The site on this target, a DUF4411 family protein from Prevotellaceae, poses a problem of mixed chemistry. Isoleucines and a tyrosine lie among acidic and basic side chains, so a binder has to cover nonpolar surface while accommodating charges of both signs. The binder here is a nanobody. All structures and all effects on binding come from a model, and nothing has been measured in the lab.

Target sequence, possibly a single domain of the protein: MEYYFDTSSLVALARYYHPFDKDGRLFDFVRSKFQNKEIIVLDAILNEAKFTSKGIALKAYPFIEEQKDLIIDTKELMPYSTKKFGNMVDKNFAVAALLNNGKVNYSIMKQVFLNSGDGKLILTMYNRLHDDKEAKICIVTEESKTGNDGKIFKKIPALCEFIGARCISLVDFLQTTSFYVEM

Starting nanobody: QVQLVESGGGLVQAGGSLRLSCAVSGRTLWFYSFGWFRQAPGKEREFVAGIKRFSGRTYVADSAKGRFTISRDNAKNSVYLQMDSLKPEDTALYYCAATDRRSSEERRSPSDYDYWGQGTQVTVSS

Modelled complex:
Amino acid sequence: MEYYFDTSSLVALARYYHPFDKDGRLFDFVRSKFQNKEIIVLDAILNEAKFTSKGIALKAYPFIEEQKDLIIDTKELMPYSTKKFGNMVDKNFAVAALLNNGKVNYSIMKQVFLNSGDGKLILTMYNRLHDDKEAKICIVTEESKTGNDGKIFKKIPALCEFIGARCISLVDFLQTTSFYVEM
Amino acid sequence: QVQLVESGGGLVQAGGSLRLSCAVSGRTLWFYSFGWFRQAPGKEREFVAGIKRFSGRTYVADSAKGRFTISRDNAKNSVYLQMDSLKPEDTALYYCAATDRRSSEERRSPSDYDYWGQGTQVTVSS
Repeated sequence: MEYYFDTSSLVALARYYHPFDKDGRLFDFVRSKFQNKEIIVLDAILNEAKFTSKGIALKAYPFIEEQKDLIIDTKELMPYSTKKFGNMVDKNFAVAALLNNGKVNYSIMKQVFLNSGDGKLILTMYNRLHDDKEAKICIVTEESKTGNDGKIFKKIPALCEFIGARCISLVDFLQTTSFYVEM
Repeated sequence: QVQLVESGGGLVQAGGSLRLSCAVSGRTLWFYSFGWFRQAPGKEREFVAGIKRFSGRTYVADSAKGRFTISRDNAKNSVYLQMDSLKPEDTALYYCAATDRRSSEERRSPSDYDYWGQGTQVTVSS
């Protein structure tokens, strides 16, 4: 199983778990999963993490930035069907009520979304599931499906539903991968 | 670590077509860039076609443009070289190669690749 961490899950790991990692067991676990391509980090996520919460995620887990070959380059990533994916963004991913604000240039905000960590994650899942419908892939996120922070695009769990992608929380990831916390 | 096994070579008449396969074991294709290379007797290995990891963007040697197509099938864990309009000068031992090293550039040199198959022979008769 390949687990794609979003910015929220990396920050949560660093903020809420790393400070209690007295023996470095969590650190070694995360490093091993990253080296084995079981924890996957996109370049768009890495870039966001550098400037989110004063870079707490990369301060806690510096090997993520240091091991550049393991970072997924999304710059040339194109959707399998540009038309189908673009329509899905317009019709399903956007929050219609917020588009009616009248002061938002949708074309610009769509490009910001498509180049964001969330946009690149969804594009990656869209392409991977088209290439192999049985791919063992999953997004790890701390976003809630019904959370609304005024953004014009829906949150990861809702986006995953539209493309048929699996997503789980950070706690579910730690339980699924059989990580044990010793006290 | 990845292992590569080529197949699908053989004897074909000029103007014919042939599809080479590269079976990949050990890891999923998505993390690797792949290239096809060929080597005629007494000559150096030359680049034929490549496919970038992740994006799947393809590129080909000038001698292969319009005739050869590289593709990947992630579900079958295989890379292909479709060769059309074959010429006697296409006669060579064809190699599949792979790397997971980061690069923004096209990988046209044998030194860009870390893993190699044993090769499959293609012979084009006049």

Residues are numbered sequentially along each chain, not by an antibody scheme. In the starting model, the nanobody's CDR1 lies against target I40, I72 and their neighbours. CDR2 reaches target D69, I72 and E76, CDR3 meets K37, K68 and D69, and the framework touches D131 and D132. Every mutation is in the nanobody, and each round is built on the running best and compared with it.

Round 1 makes R107→Q in CDR3, where the arginine has no lasting contact with the target. The predicted call is that binding stays about flat. The glutamine finds no partner either, which suggests that this charge matters little. Elsewhere, binder R27 is no longer close to the like charge of target K37, and binder K52 loses its salt bridge to E76. The starting design remains the running best.

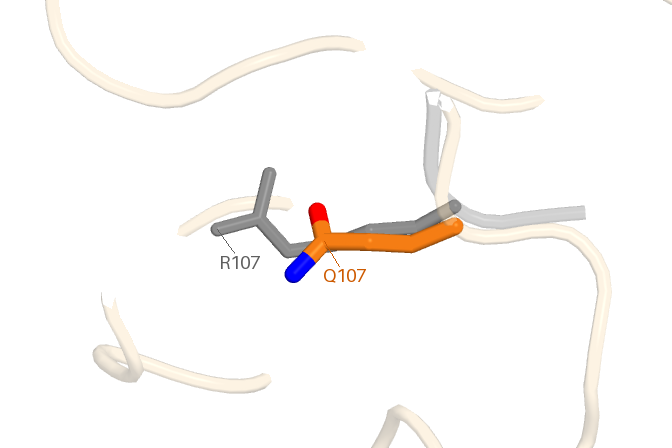
R107→Q, with the old side chain in gray and the new one in orange; target residues, blue in these close-ups, are too distant to be drawn here. In every panel, a dashed line is a polar contact in that particular model; the discussion ignores those that don't recur across predictions.

Round 2 combines W30→F/F54→K/R101→N. W30 in CDR1 rests against target Y4, I72, T124 and R128, F54 in CDR2 leans on I72, and R101 in CDR3 just grazes D69. The expected effect on affinity is severely detrimental. The model cannot place the variant with confidence, so there are no new contacts to read. Shrinking one aromatic and replacing another with a charge could uncover target I72, but the three mutations cannot be judged separately.

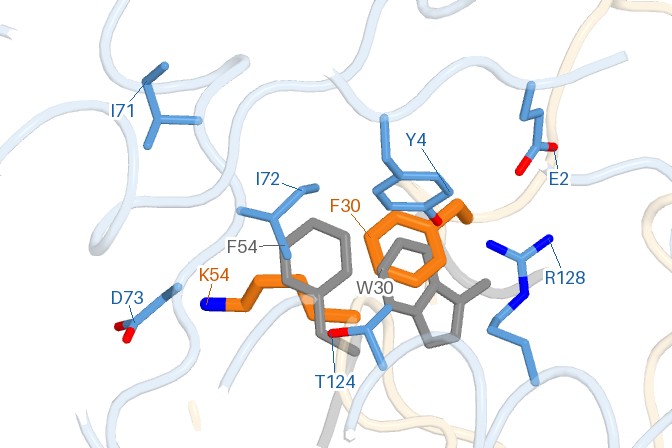
W30→F and F54→K, with target residues including Y4, I72, T124 and R128.

Round 3 tests R102→N in CDR3. The arginine lies against target K68 and D69, with its positive charge near that of K68 and its backbone hydrogen-bonded to D69. Introduced into this binder, the mutation is predicted to improve binding. Asparagine keeps the backbone bond to D69 and adds hydrogen bonds to the target backbone at K68 and I71. The likely benefit is that a short, neutral amide relieves repulsion while pairing with main-chain groups. Binder R101 also settles against D69, while R27 gives up a hydrogen bond to the backbone of target N36. This variant becomes the running best.

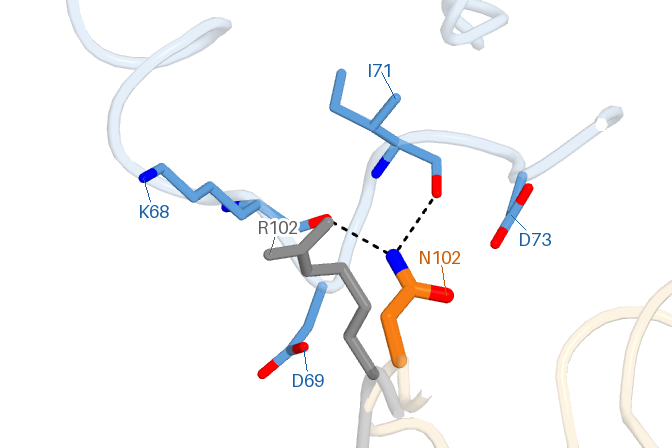
R102→N beside target K68, D69, I71 and D73.

Round 4 brings T28→A/F54→L/N102→G. T28 in CDR1 only brushes target E2, F54 now touches both I72 and D73, and N102 makes the hydrogen bonds just described. This variant's predicted engagement with the target fades sharply, and no reliable binding position emerges. Glycine has no amide to offer and makes the loop more flexible, while leucine lacks the flat face of a ring. Either could contribute, and T28→A is not cleared.

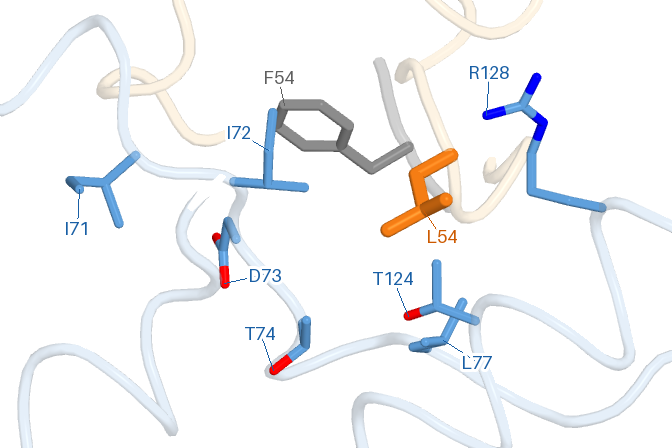
F54→L, with target residues including I71, I72, D73 and L77.

Round 5 tries W30→F/F54→L/D100→P. In the running best, W30 covers target I72, T124 and R128, F54 covers I72 and D73, and D100 in CDR3 forms a salt bridge with K37. Modelled binding deteriorates greatly versus the running best, and the docking becomes uncertain. Proline removes the charge that pairs with K37 and constrains the backbone, just as two side chains over I72 get smaller. Any of these could be responsible.

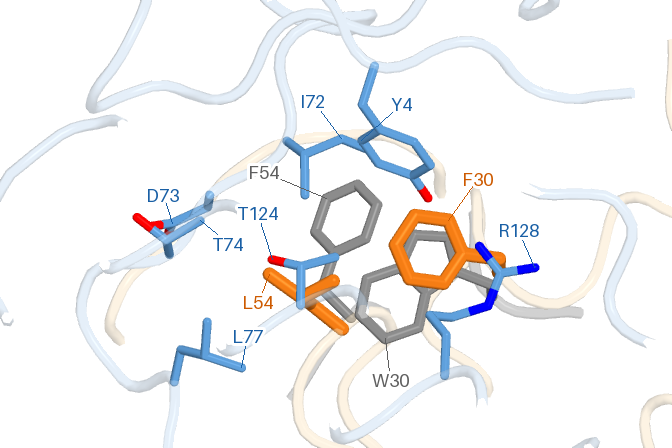
W30→F and F54→L, with target residues including Y4, I72, D73, T124 and R128.

Round 6 makes S55→G/R101→K/R108→Y. S55 in CDR2 sits against target E76, R101 sits against D69, and R108 in CDR3 has no regular partner. In the computation, this set weakens binding. Lysine still touches D69, but glycine loses E76 and tyrosine gains nothing. Binder R27 recovers its bond to the N36 backbone, while framework A75 loses contact with target D132. The lost packing may explain the decline, though no single mutation is shown to cause it.

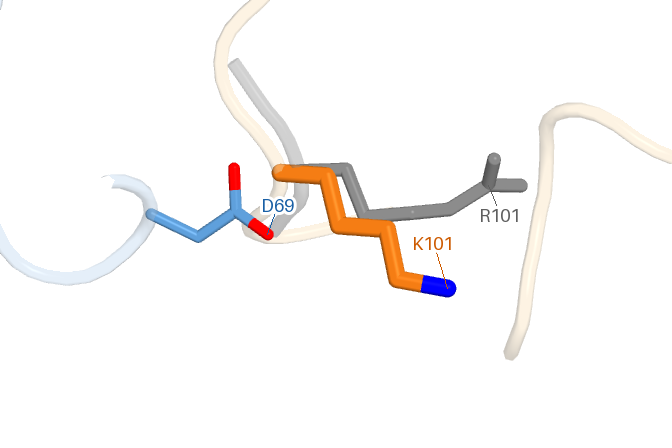
R101→K next to target D69.

Round 7 changes one CDR1 residue, L29→S, where the leucine makes no persistent contact with the target. The model's call is that binding is far down, with no trustworthy arrangement of the complex. Target contacts do not explain this. One possibility is that a polar hydroxyl here unsettles the loop that presents W30 and F31.

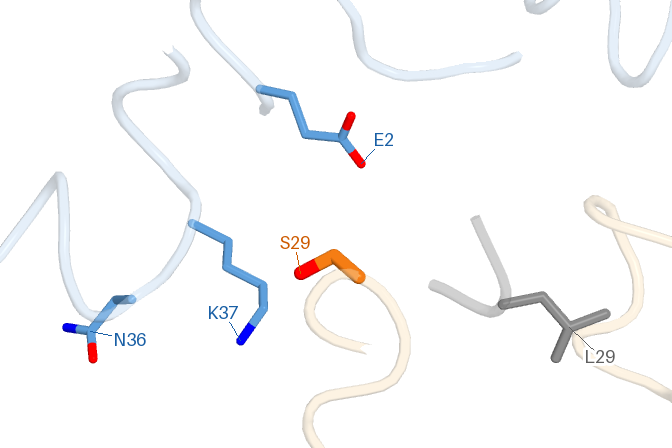
L29→S laid onto the earlier design's pose, with target E2, N36 and K37.

Round 8 tests Y32→E, at a CDR1 tyrosine that makes only glancing contact with target K37. The computed effect on affinity is strongly detrimental. A glutamate might seem a natural partner for that lysine, but the model finds no convincing complex. So light a contact hardly accounts for the loss. The ring may support the binder's own loops, or a second acid may be unwelcome where binder D100 already pairs with K37.

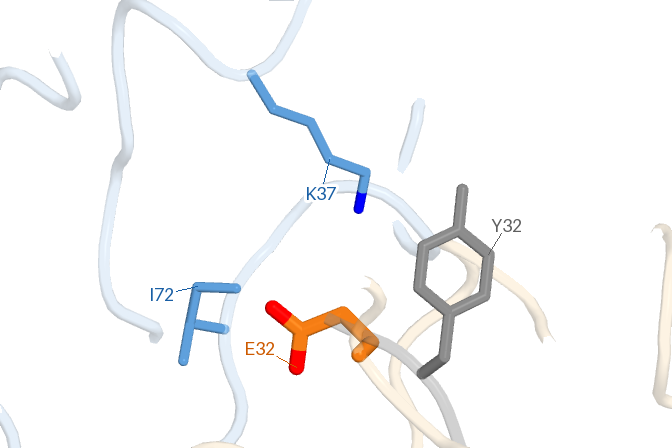
Y32→E with target K37 and I72.

Round 9 reverses a charge with R101→D, where the arginine rests on target D69. This mutation is predicted to impair binding severely, and it leaves the nanobody's position unresolved. An aspartate facing another aspartate would be repelled, which is the simplest reading and fits with lysine having kept the contact in round 6.

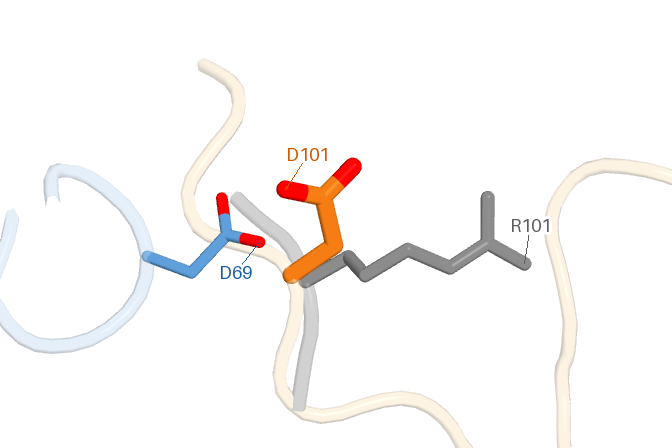
R101→D next to target D69.

Round 10 combines F31→G/R53→Y/S55→L. F31 in CDR1 nestles among target E2, K37, I40 and I72. In CDR2, R53 hydrogen-bonds to the backbone of D69 and S55 touches E76. Engagement with the target is expected to fall away steeply, and no dependable complex is found. Glycine would empty the space that F31 fills, tyrosine may not reproduce the arginine's bond, and leucine puts nonpolar bulk beside an acid. Their shares in the loss are unknown.

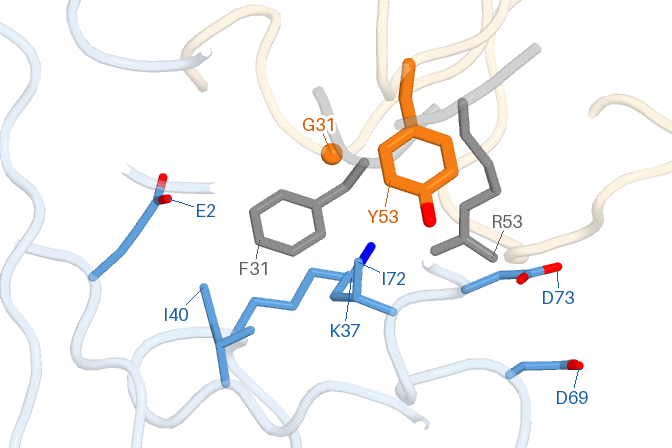
F31→G and R53→Y, with target residues including K37, I40, D69 and I72.

Round 11 makes F31→Q alone, replacing the ring that contacts target E2, K37, I40 and I72. Predicted binding drops far below that of the running best. Glutamine touches K37 and hydrogen-bonds to its backbone, but no longer reaches E2 or either isoleucine. The nanobody shifts on the target, and binder F54 loses D73. A new hydrogen bond appears to be poor compensation for burying this hydrophobic patch.

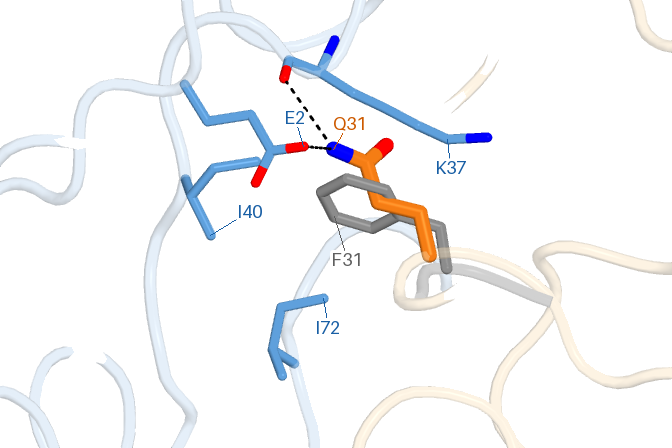
F31→Q among target E2, K37, I40 and I72.

Round 12 makes L29→A/R57→K/R107→Q. Neither L29 nor R107 holds a contact with the target, while R57 in CDR2 forms a salt bridge with E76. The computation predicts that the set strengthens binding. Lysine keeps the salt bridge, and alanine and glutamine stay clear of the target, so the contacts do not explain the gain. R107→Q made little difference alone in the starting design, and the other two are not isolated here. Set against round 7, the result suggests that position 29 can be small provided it stays nonpolar, although the accompanying mutations may help. All three are carried forward in the new running best.

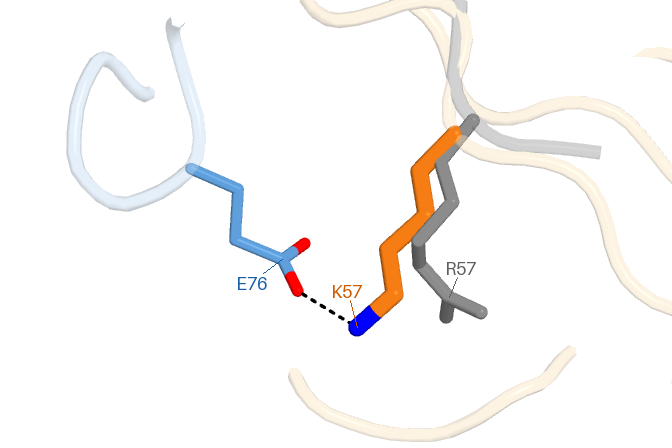
R57→K beside target E76.

Round 13 tests K57→V, replacing the lysine that pairs with target E76. Here the predicted call is that binding is roughly flat. Valine still lies against E76, though it cannot form a salt bridge. That charge pair therefore seems dispensable, perhaps because binder K52 also pairs with E76 in the running best. The running best keeps K57.

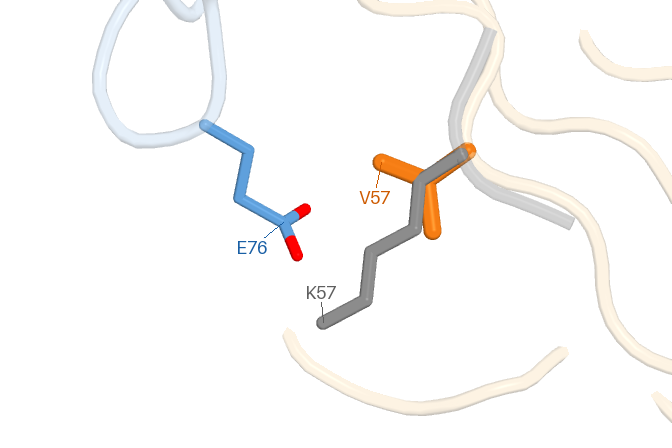
K57→V beside target E76.

Round 14 brings W30→N/K57→R/R101→K. W30 spans target I72, T124 and R128, K57 pairs with E76, and R101 touches D69. The modelled effect on affinity is heavily detrimental, and the binder cannot be confidently located on the target. R57 and K101 have each appeared in well-defined complexes, so suspicion falls on exchanging the broad indole for a small polar amide. That remains an inference, since W30 is not changed alone.

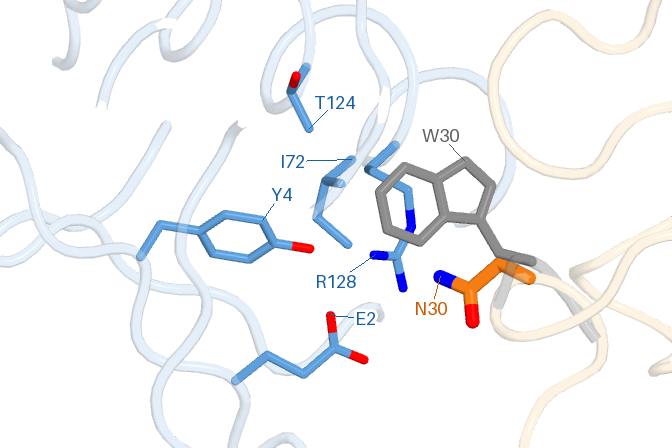
W30→N laid onto the earlier design's pose, with target residues including I72, T124 and R128.

Round 15 makes S55→K/R101→T/N102→K. S55 touches target E76, R101 touches D69, and N102 bonds to K68, D69 and I71. Together these mutations are predicted to impair binding greatly, and no clear binding mode remains. Lysine at 102 would restore a positive charge near target K68 and remove the amide, while threonine at 101 may be too short to reach D69. Both explanations are plausible, and S55→K may also play a part.

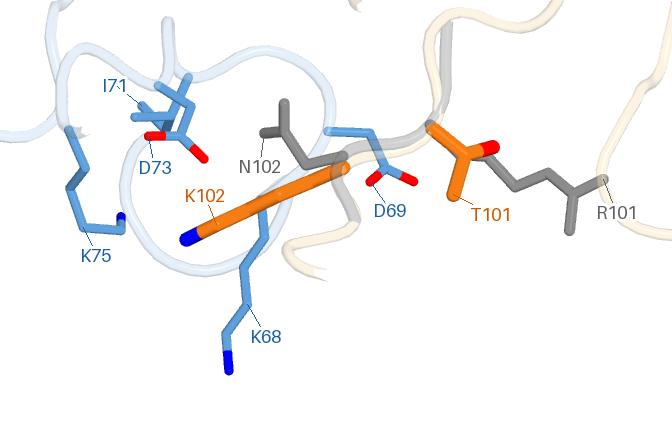
N102→K and R101→T laid onto the earlier design's pose, with target residues including K68, D69 and I71.

The best design overall comes from round 12 and carries L29→A/R57→K/R102→N/R107→Q. It is predicted to bind far better than the start, and its interface is modelled with confidence.

Final nanobody: QVQLVESGGGLVQAGGSLRLSCAVSGRTAWFYSFGWFRQAPGKEREFVAGIKRFSGKTYVADSAKGRFTISRDNAKNSVYLQMDSLKPEDTALYYCAATDRNSSEEQRSPSDYDYWGQGTQVTVSS

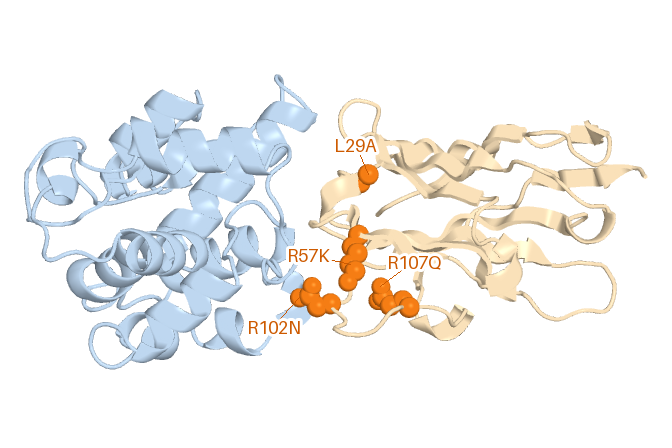
The final complex, with the target in pale blue, the binder in pale orange and the side chains that differ from the start as orange spheres.

Against this target, the predictions favor aromatic cover around I72, supplied by binder W30, F31 and F54. The evidence is most direct for F31, which also reaches target I40, whereas W30 and F54 are changed only alongside other mutations. Near target K68, they favor a neutral amide at binder position 102 that can bond to the target backbone. Facing target D69, they favor a long basic side chain at 101.

The best model also retains binder D100 against K37, R53 against the D69 backbone, K52 and S55 against E76, and framework N74 and A75 against D131 and D132, though none is tested alone. Position 57 tolerates lysine or valine, and 107 tolerates arginine or glutamine. The changes to avoid, by these predictions, are a polar replacement for F31, an acid at 32 or 101, and a positive charge at 102. Serine at 29 is also disfavored, a reminder that a residue can matter without touching the target.